An aspartate on a helix, with a histidine and a lysine close by, marked the antibody's site on this pentatricopeptide repeat-containing protein from Acereae. The structures described here were modelled, and every effect on binding was computed from them rather than measured.

Target sequence, possibly a single domain: MLNQGVHPTTVTFNVLLDELCKSGKMDEANMLYKLMIHRGVQPNTYTYNILMDGYCLVGRIHEADKLFVSMASKGFMPNVVSYNILIDGYCNNKKVDEAMNLYREMISKGIRPDVVNYNTLLISLFNVGRVGDARKLFDEMQVNDVAS

Starting antibody Fv: VH: EVQLQESGPSLVKPSQTLSLTCSVTGDESMEKNWSWIRKFPGNKLEYMGYIEKDGNDYYHPSLKSRISITRDTSKNQYYLQLNSVTTEDTATYYCASDDDDVWGAGTTVTVSS VL: DIVLTQSPATLSVTPGDSVSLSCRASQSSTRNWHWYQQKSHESPRLLIKYGKEKPSGIPSRFSGSGSGTDFTLSINSVETEDFGMYFCQQANGPPDTFGGGTKLEIK

Predicted starting complex, target first:
Amino acid sequence: MLNQGVHPTTVTFNVLLDELCKSGKMDEANMLYKLMIHRGVQPNTYTYNILMDGYCLVGRIHEADKLFVSMASKGFMPNVVSYNILIDGYCNNKKVDEAMNLYREMISKGIRPDVVNYNTLLISLFNVGRVGDARKLFDEMQVNDVAS
Amino acid sequence: EVQLQESGPSLVKPSQTLSLTCSVTGDESMEKNWSWIRKFPGNKLEYMGYIEKDGNDYYHPSLKSRISITRDTSKNQYYLQLNSVTTEDTATYYCASDDDDVWGAGTTVTVSS
Amino acid sequence: DIVLTQSPATLSVTPGDSVSLSCRASQSSTRNWHWYQQKSHESPRLLIKYGKEKPSGIPSRFSGSGSGTDFTLSINSVETEDFGMYFCQQANGPPDTFGGGTKLEIK
Repeated sequence: MLNQGVHPTTVTFNVLLDELCKSGKMDEANMLYKLMIHRGVQPNTYTYNILMDGYCLVGRIHEADKLFVSMASKGFMPNVVSYNILIDGYCNNKKVDEAMNLYREMISKGIRPDVVNYNTLLISLFNVGRVGDARKLFDEMQVNDVAS
Repeated sequence: EVQLQESGPSLVKPSQTLSLTCSVTGDESMEKNWSWIRKFPGNKLEYMGYIEKDGNDYYHPSLKSRISITRDTSKNQYYLQLNSVTTEDTATYYCASDDDDVWGAGTTVTVSS
Repeated sequence: DIVLTQSPATLSVTPGDSVSLSCRASQSSTRNWHWYQQKSHESPRLLIKYGKEKPSGIPSRFSGSGSGTDFTLSINSVETEDFGMYFCQQANGPPDTFGGGTKLEIK
């Protein structure tokens, strides 16, 4: 459909993908994503964030991470939301060291963490009893003037 | 249970095209990324590239002008083509599945006059 | 490209020794680390994935650790079947890259 009829757009696919992912229906989401590509409808950063969040919801954190890493080779730069999705995913899977590594990666790439990033990490550190690390992170948050 | 087997010529002349086949058994799923890796004399490994289930591909930048990775889903086969080979392309070539954590047995290719 | 530097290049040990193999990355934030073993005339075998996870069937004497740019494969009480080549891999920044390898050999 080049220009004369109604065709699903990136927004249309993203709405449907988001619904499937939020329901944990990742097999169906992947089939719909495959259809999106087959139809020549271009994904965007939001498309990949939706899929990553879906993988995190069902506990498939390494698949979310693979998608995160591949975004650049697909022409899309991870943003603050991309990092927050993956950080939250690692925290919820009790992989706080990996989440902290992502936080450091964010900083090194010049992407500023927001209050959601800091709160997710702080809660995770407290929950595993790493109070000293949580204090250091809270001090970084205050120095960077991030509202809590 | 997934098994991968590389096949193709063991000797190729410089300037020719190297063509290798990866045959997959034990899994007919289209849900995977399939990779080619090579090991040079001296045990150096190079990740050559992959093809995704959707046909998107990625190639190592140093190979991008002369490499092609393709598939035939009806045969459960994945292919590597490397054009304009030189003696520097002498290596053991492996196909691999990242999703199954398995590599093929490898096939040694010598590029020589 | 992310360069992985493995050390030592060769490690000579007696069975029963405990050893550590080092892999250092040129860039931080490596979560997708993998370790492979390759014995003579065999295909590479995944030993450790994602820094510290073990695939089914990998003996308990193998473990992975590390963070940032420095990662370690540990073999507690080396067995004769463990001699061979060991490679680290990163899958965090395309292209995927491998270390130069460490040869584990009998003393």

Numbering is sequential along each chain; binder residues carry VH or VL, and all others belong to the target. At the start, that aspartate, Asp65, met VL Arg31 and VL Asn32. Nearby, CDR-L2 reached His62, Lys95 and Glu98, while VH Asp99 and VH Glu52 paired with Lys66 and Lys74, respectively. Each mutant was compared with the baseline, the best design up to that point.

## Mutant 1: VL 29, 32 and 93

VL Asn32→Tyr replaced a hydrogen-bond partner of Asp65, while VL Ser29→His and VL Gly93→Ile enlarged residues that only grazed Asn101 and Val69, respectively. The mutant came out far behind in the prediction. It could not be placed reliably on the target. A bulky ring may have fitted poorly beside Asp65, though any of the swaps could have contributed.

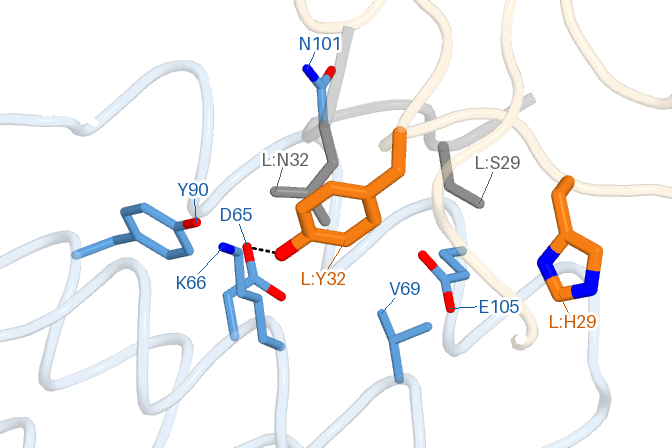
VL Asn32→Tyr and VL Ser29→His near Asp65, Lys66 and Asn101, with old side chains gray, new ones orange and target residues blue. Only one of the repeated predictions is pictured each time, with dashes for its possible hydrogen bonds; the discussion ignores those that don't recur across predictions.

## Mutant 2: VH 98 and 99

In CDR-H3, VH Asp98→Glu and VH Asp99→Glu lengthened neighboring acids, the first brushing Lys66 and the second forming a salt bridge with it. The prediction was essentially unchanged, and the baseline stayed. VH Glu98 took over the bridge, leaving VH Glu99 near the like-charged Glu63. VH Lys53 paired with Glu63 but approached Arg60, and VH Asn56 hydrogen-bonded to Tyr33. New attractions and repulsions plausibly cancelled.

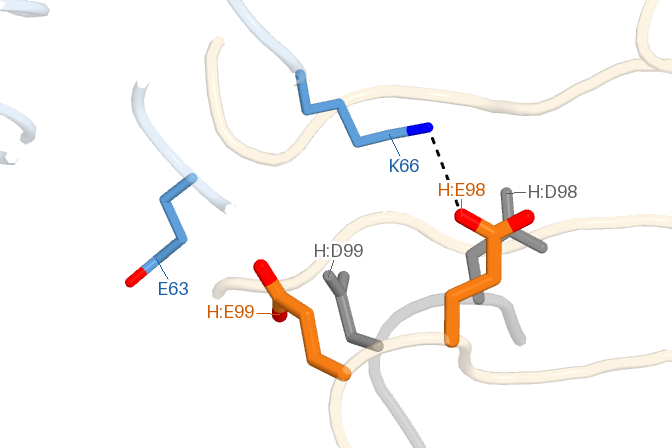
VH Asp98→Glu and VH Asp99→Glu beside Glu63 and Lys66.

## Mutant 3: VH 50, VL 31 and 53

VL Arg31→Ile removed an arginine that bridged to Asp65 and Glu105 and lay against Tyr90, Glu98 and Leu102. VL Glu53→Leu removed a partner of His62 and Lys95, and VH Tyr50→Gln changed a marginal contact with Ser73. The combination was computed to be highly unfavorable. No dependable complex emerged, perhaps because aliphatic side chains could not replace the salt bridges of either VL loop.

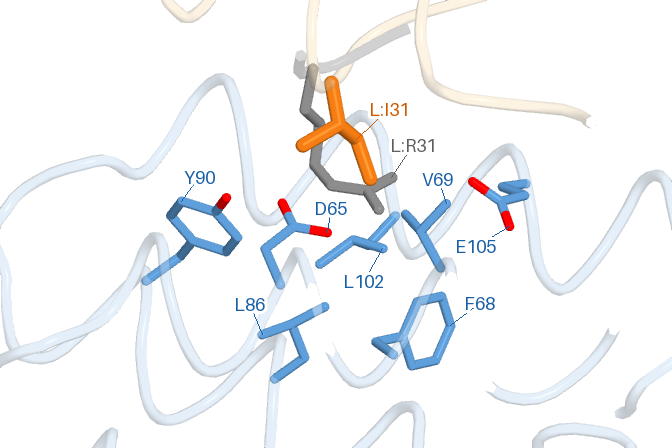
VL Arg31→Ile, overlaid on the baseline pose, among Asp65, Tyr90, Leu102 and Glu105.

## Mutant 4: VH 58, VL 29 and 52

VH Tyr58→Asn took a ring off Ser73, VL Ser29→Val altered a glancing contact with Asn101, and VL Lys52→Ser removed the charge paired with Glu98. The prediction put this mutant far behind, with its position on the target uncertain. Losing the salt bridge and the ring's packing together may have been responsible.

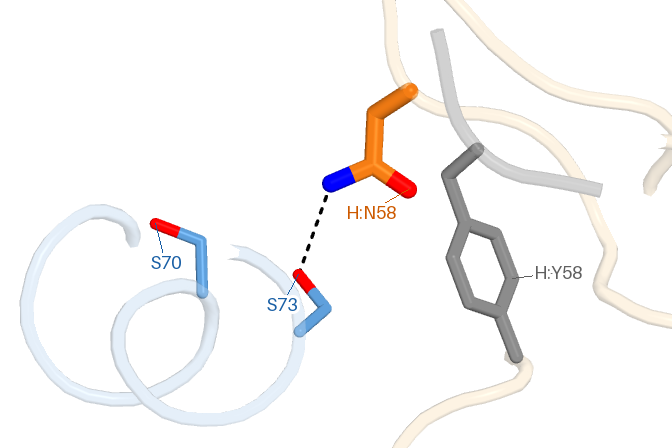
VH Tyr58→Asn next to Ser70 and Ser73.

## Mutant 5: VL 31 and 50

VL Arg31→Val shortened the side chain spanning Asp65 and Glu105, and VL Tyr50→Phe took the hydroxyl from the ring resting on His62. The computed effect was strongly unfavorable, and no convincing arrangement was found. The loss of arginine seemed the likelier cause, since it left CDR-L1 without a positive charge against those acids, but neither swap was tested alone.

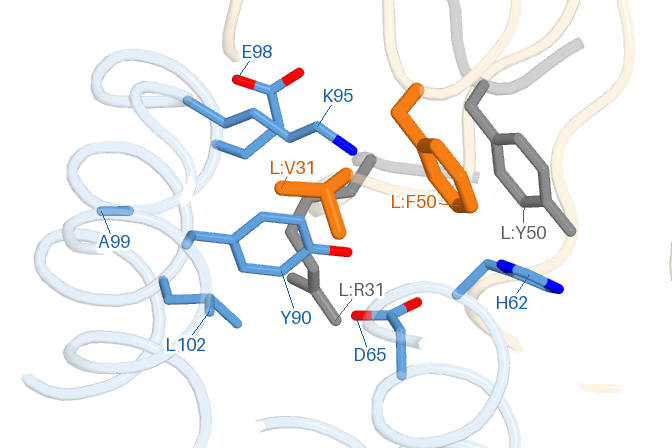
VL Arg31→Val and VL Tyr50→Phe with His62, Asp65, Tyr90 and Leu102.

## Mutant 6: VL 31 and 94

VL Arg31→Phe exchanged the partner of Asp65 and Glu105 for an aromatic ring, and VL Pro94→Leu changed a CDR-L3 residue that skimmed Val69 and Ser73. This pair fell far behind in the prediction. With no trustworthy binding mode to inspect, the lost charge and a loosened CDR-L3 both remained possible explanations.

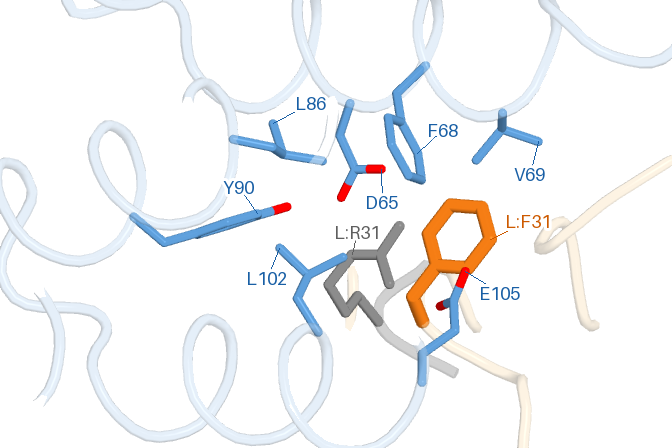
VL Arg31→Phe, superimposed on the baseline pose, near Asp65, Phe68, Tyr90 and Leu102.

## Mutant 7: VH 98 and VL 32

VH Asp98→Tyr enlarged a residue at the edge of Lys66, and VL Asn32→Asp turned the amide bonded to Asp65 into an acid. The swaps were computed to be very unfavorable, leaving the complex poorly defined. A carboxylate cannot donate the amide's hydrogen bond and probably repelled Asp65, although the tyrosine may also have mattered.

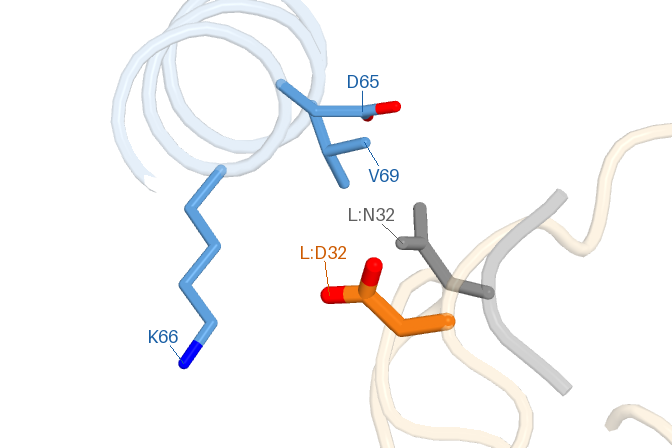
VL Asn32→Asp beside Asp65, Lys66 and Val69.

## Mutant 8: VH 56, VL 32 and 93

VL Asn32→Arg made the same partner of Asp65 positive. With it came VH Asn56→Tyr and VL Gly93→Gln, at positions in faint contact with Lys74 and Val69, respectively. The mutant came out ahead in the prediction and became the baseline, carrying all three swaps forward.

VL Arg32 lay along Asp65 and Lys66, while VH Tyr56 leaned on Lys74 and hydrogen-bonded to the Ser73 backbone. VL Gln93 made no lasting contact. Elsewhere, VH Lys53 bonded to Tyr55 and VH Asp54 settled against Tyr33, though VH Asp99 neared the like-charged Glu63. A better-seated CDR-H2 and added positive charge near Asp65 could both have helped.

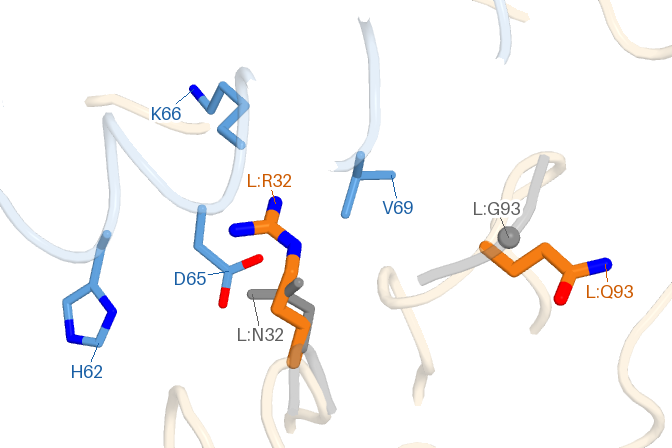
VL Asn32→Arg and VL Gly93→Gln with His62, Asp65, Lys66 and Val69.

## Mutant 9: VL 28, 32 and 53

VL Arg32→Ile replaced the arginine on Asp65 and Lys66, VL Glu53→Lys reversed the charge facing His62 and Lys95, and VL Ser28→Gly trimmed a residue that grazed Asn101. In the prediction, the result trailed far behind. VL Ile32 still touched Asp65, but the other new residues found no stable partner, and the CDR-H2 hydrogen bonds to Tyr55 and Ser73 disappeared. Poorer charge matching was the likely cause.

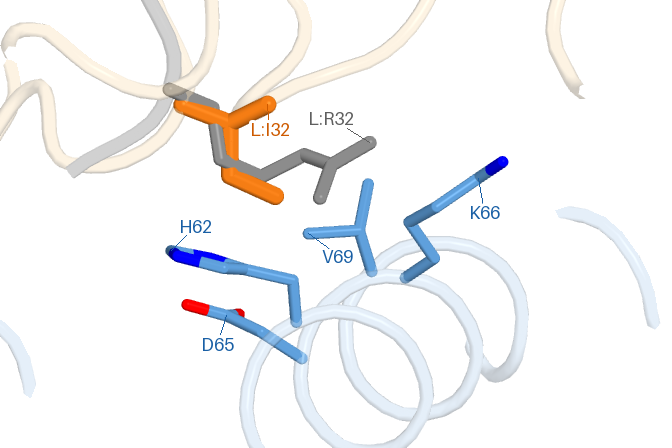
VL Arg32→Ile near His62, Asp65 and Lys66.

## Mutant 10: VH 56 and VL 94

VH Tyr56→Phe removed the hydroxyl from the residue engaging Ser73 and Lys74, and VL Pro94→Gly removed a ring that now rested on Val69. Together they were computed to be sharply unfavorable. The model gave no reliable placement. Phenylalanine could not have kept the side-chain hydrogen bond, and glycine may have made CDR-L3 too flexible.

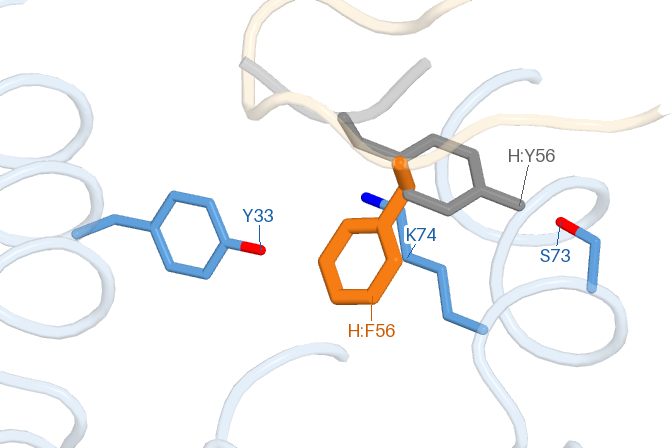
VH Tyr56→Phe beside Tyr33, Ser73 and Lys74.

## Mutant 11: VH 99, VL 31 and 50

VH Asp99→Asn neutralized the partner of Lys66, VL Arg31→Tyr replaced the link to Asp65 and Glu105, and VL Tyr50→Arg changed the ring on His62. This set came out far behind in the prediction.

VL Tyr31 nevertheless fitted against Tyr90 and Leu102, hydrogen-bonding to Asp65 and Tyr90, while VL Arg32 bridged to Asp65 and VL Arg50 bonded to His62. The cost may have lain across the interface: VH Asn99 let go of Lys66, and VH bonds to Tyr33, Lys34 and Ser73 were lost.

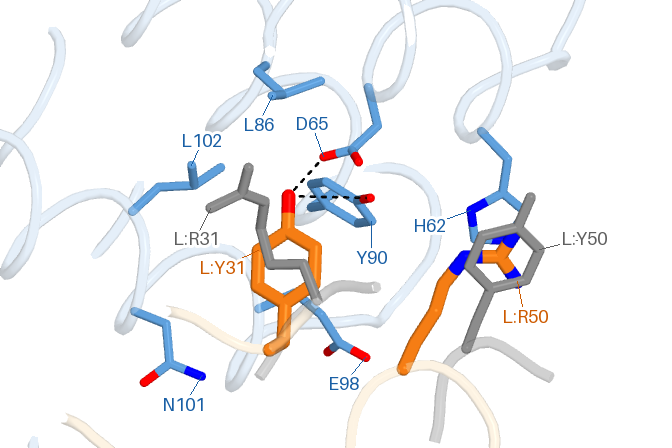
VL Arg31→Tyr and VL Tyr50→Arg among His62, Asp65, Tyr90 and Leu102.

## Mutant 12: VH 56 and VL 30

VH Tyr56→Arg replaced the ring at Ser73 and Lys74, and VL Thr30→Gln lengthened a hydrogen-bond partner of Asn101. The computed outcome was heavily unfavorable. VL Gln30 touched Asn101 without bonding, and VH Arg56 lay against Tyr33. VH Asp54 lost its bonds to Tyr33 and Lys74, as did VH Lys53 to Tyr55. A positive charge near Lys74 may have unsettled CDR-H2.

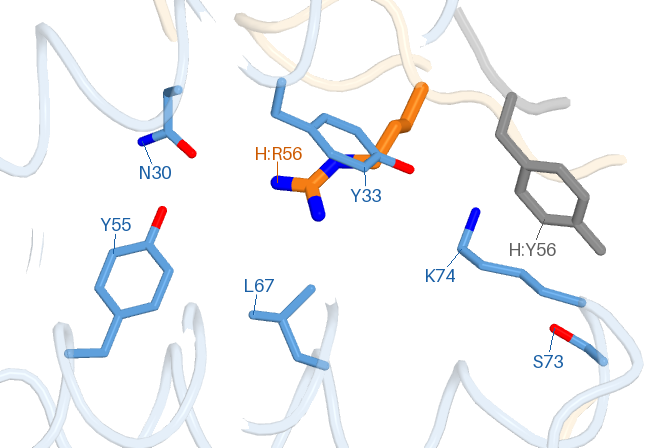
VH Tyr56→Arg with Tyr33, Tyr55, Ser73 and Lys74.

## Mutant 13: VH 58 and VL 31

VL Arg31→Phe again replaced the arginine paired with Asp65 and Glu105, this time alongside VH Tyr58→Asn, whose tyrosine no longer held a steady contact. The prediction placed the mutant ahead, and both swaps entered the baseline.

VL Phe31 nestled against Asp65, Tyr90, Glu98, Asn101 and Leu102, while VH Asn58 only brushed Ser73. VL Arg32 left Lys66 and formed a salt bridge with Asp65, and VL Thr30 shifted from Asn101 to Glu105. Unlike in mutant 6, a neighboring arginine could supply the missing charge, which may have freed VL position 31 for a ring. However, VL Pro94 was also intact here, so that explanation remained unproven.

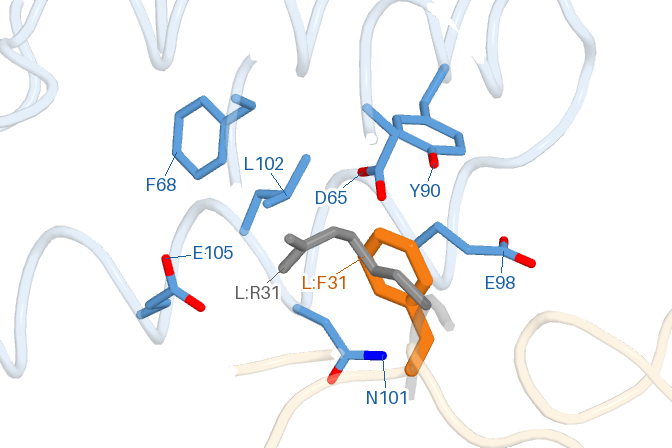
VL Arg31→Phe among Asp65, Tyr90, Glu98, Asn101 and Leu102.

## Mutant 14: VH 31 and VL 52

VH Glu31→Tyr removed a salt bridge to Lys34, and VL Lys52→Ala removed one that by now reached Asp97. The pair was computed to be unfavorable and was not kept. VH Tyr31 lay on Asn30 and Met31, VL Ala52 had no persistent partner, and the Lys66 bridge passed from VH Asp99 to VH Asp98. The new packing apparently did not repay the lost charge pairs.

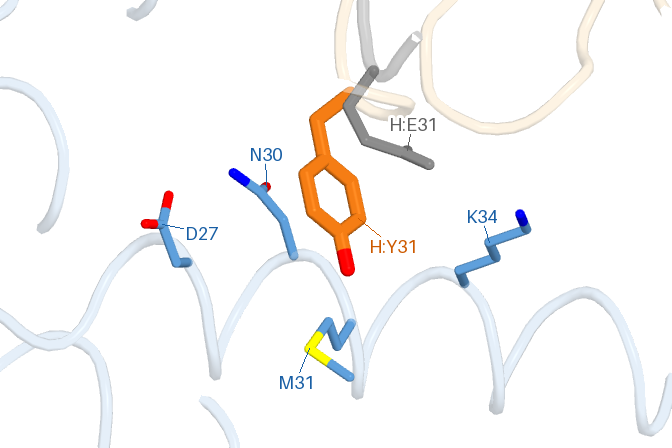
VH Glu31→Tyr near Asn30, Met31 and Lys34.

## What the predictions favored

Mutant 13 was the best design, far ahead of the start in the prediction. It carried VH Asn56→Tyr, VH Tyr58→Asn, VL Arg31→Phe, VL Asn32→Arg and VL Gly93→Gln, and its interface was modelled with confidence.

Final Fv: VH: EVQLQESGPSLVKPSQTLSLTCSVTGDESMEKNWSWIRKFPGNKLEYMGYIEKDGYDNYHPSLKSRISITRDTSKNQYYLQLNSVTTEDTATYYCASDDDDVWGAGTTVTVSS VL: DIVLTQSPATLSVTPGDSVSLSCRASQSSTFRWHWYQQKSHESPRLLIKYGKEKPSGIPSRFSGSGSGTDFTLSINSVETEDFGMYFCQQANQPPDTFGGGTKLEIK

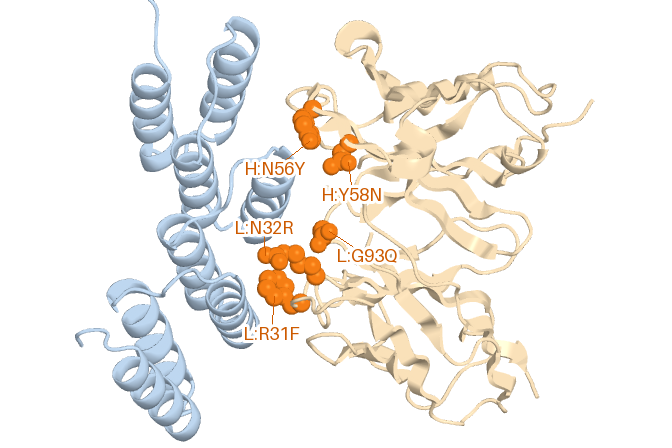
The final complex, with the target pale blue, the binder pale orange and side chains changed from the start as orange spheres.

Because no swap was tested alone, preferences at single positions were inferred. The predictions favored an arginine in CDR-L1 facing Asp65 and Glu105, best supplied by VL Arg32, with VL Phe31 covering Tyr90 and Leu102. In CDR-H2 they favored VH Tyr56, offering a ring to Lys74 and a hydroxyl to the Ser73 backbone.

Around these, the best model matched acids to target lysines: VH Glu31 to Lys34, VH Glu52 and VH Asp54 to Lys74, VH Asp99 to Lys66, and VL Glu53 to Lys95. It also kept VL Lys52 on Asp97, VL Tyr50 on His62 and VL Pro94 on Val69. The predictions went against mutants that left Asp65 without an arginine, placed an acid at VL 32, put phenylalanine or arginine at VH 56, replaced VL Pro94, or gave up the surrounding salt bridges.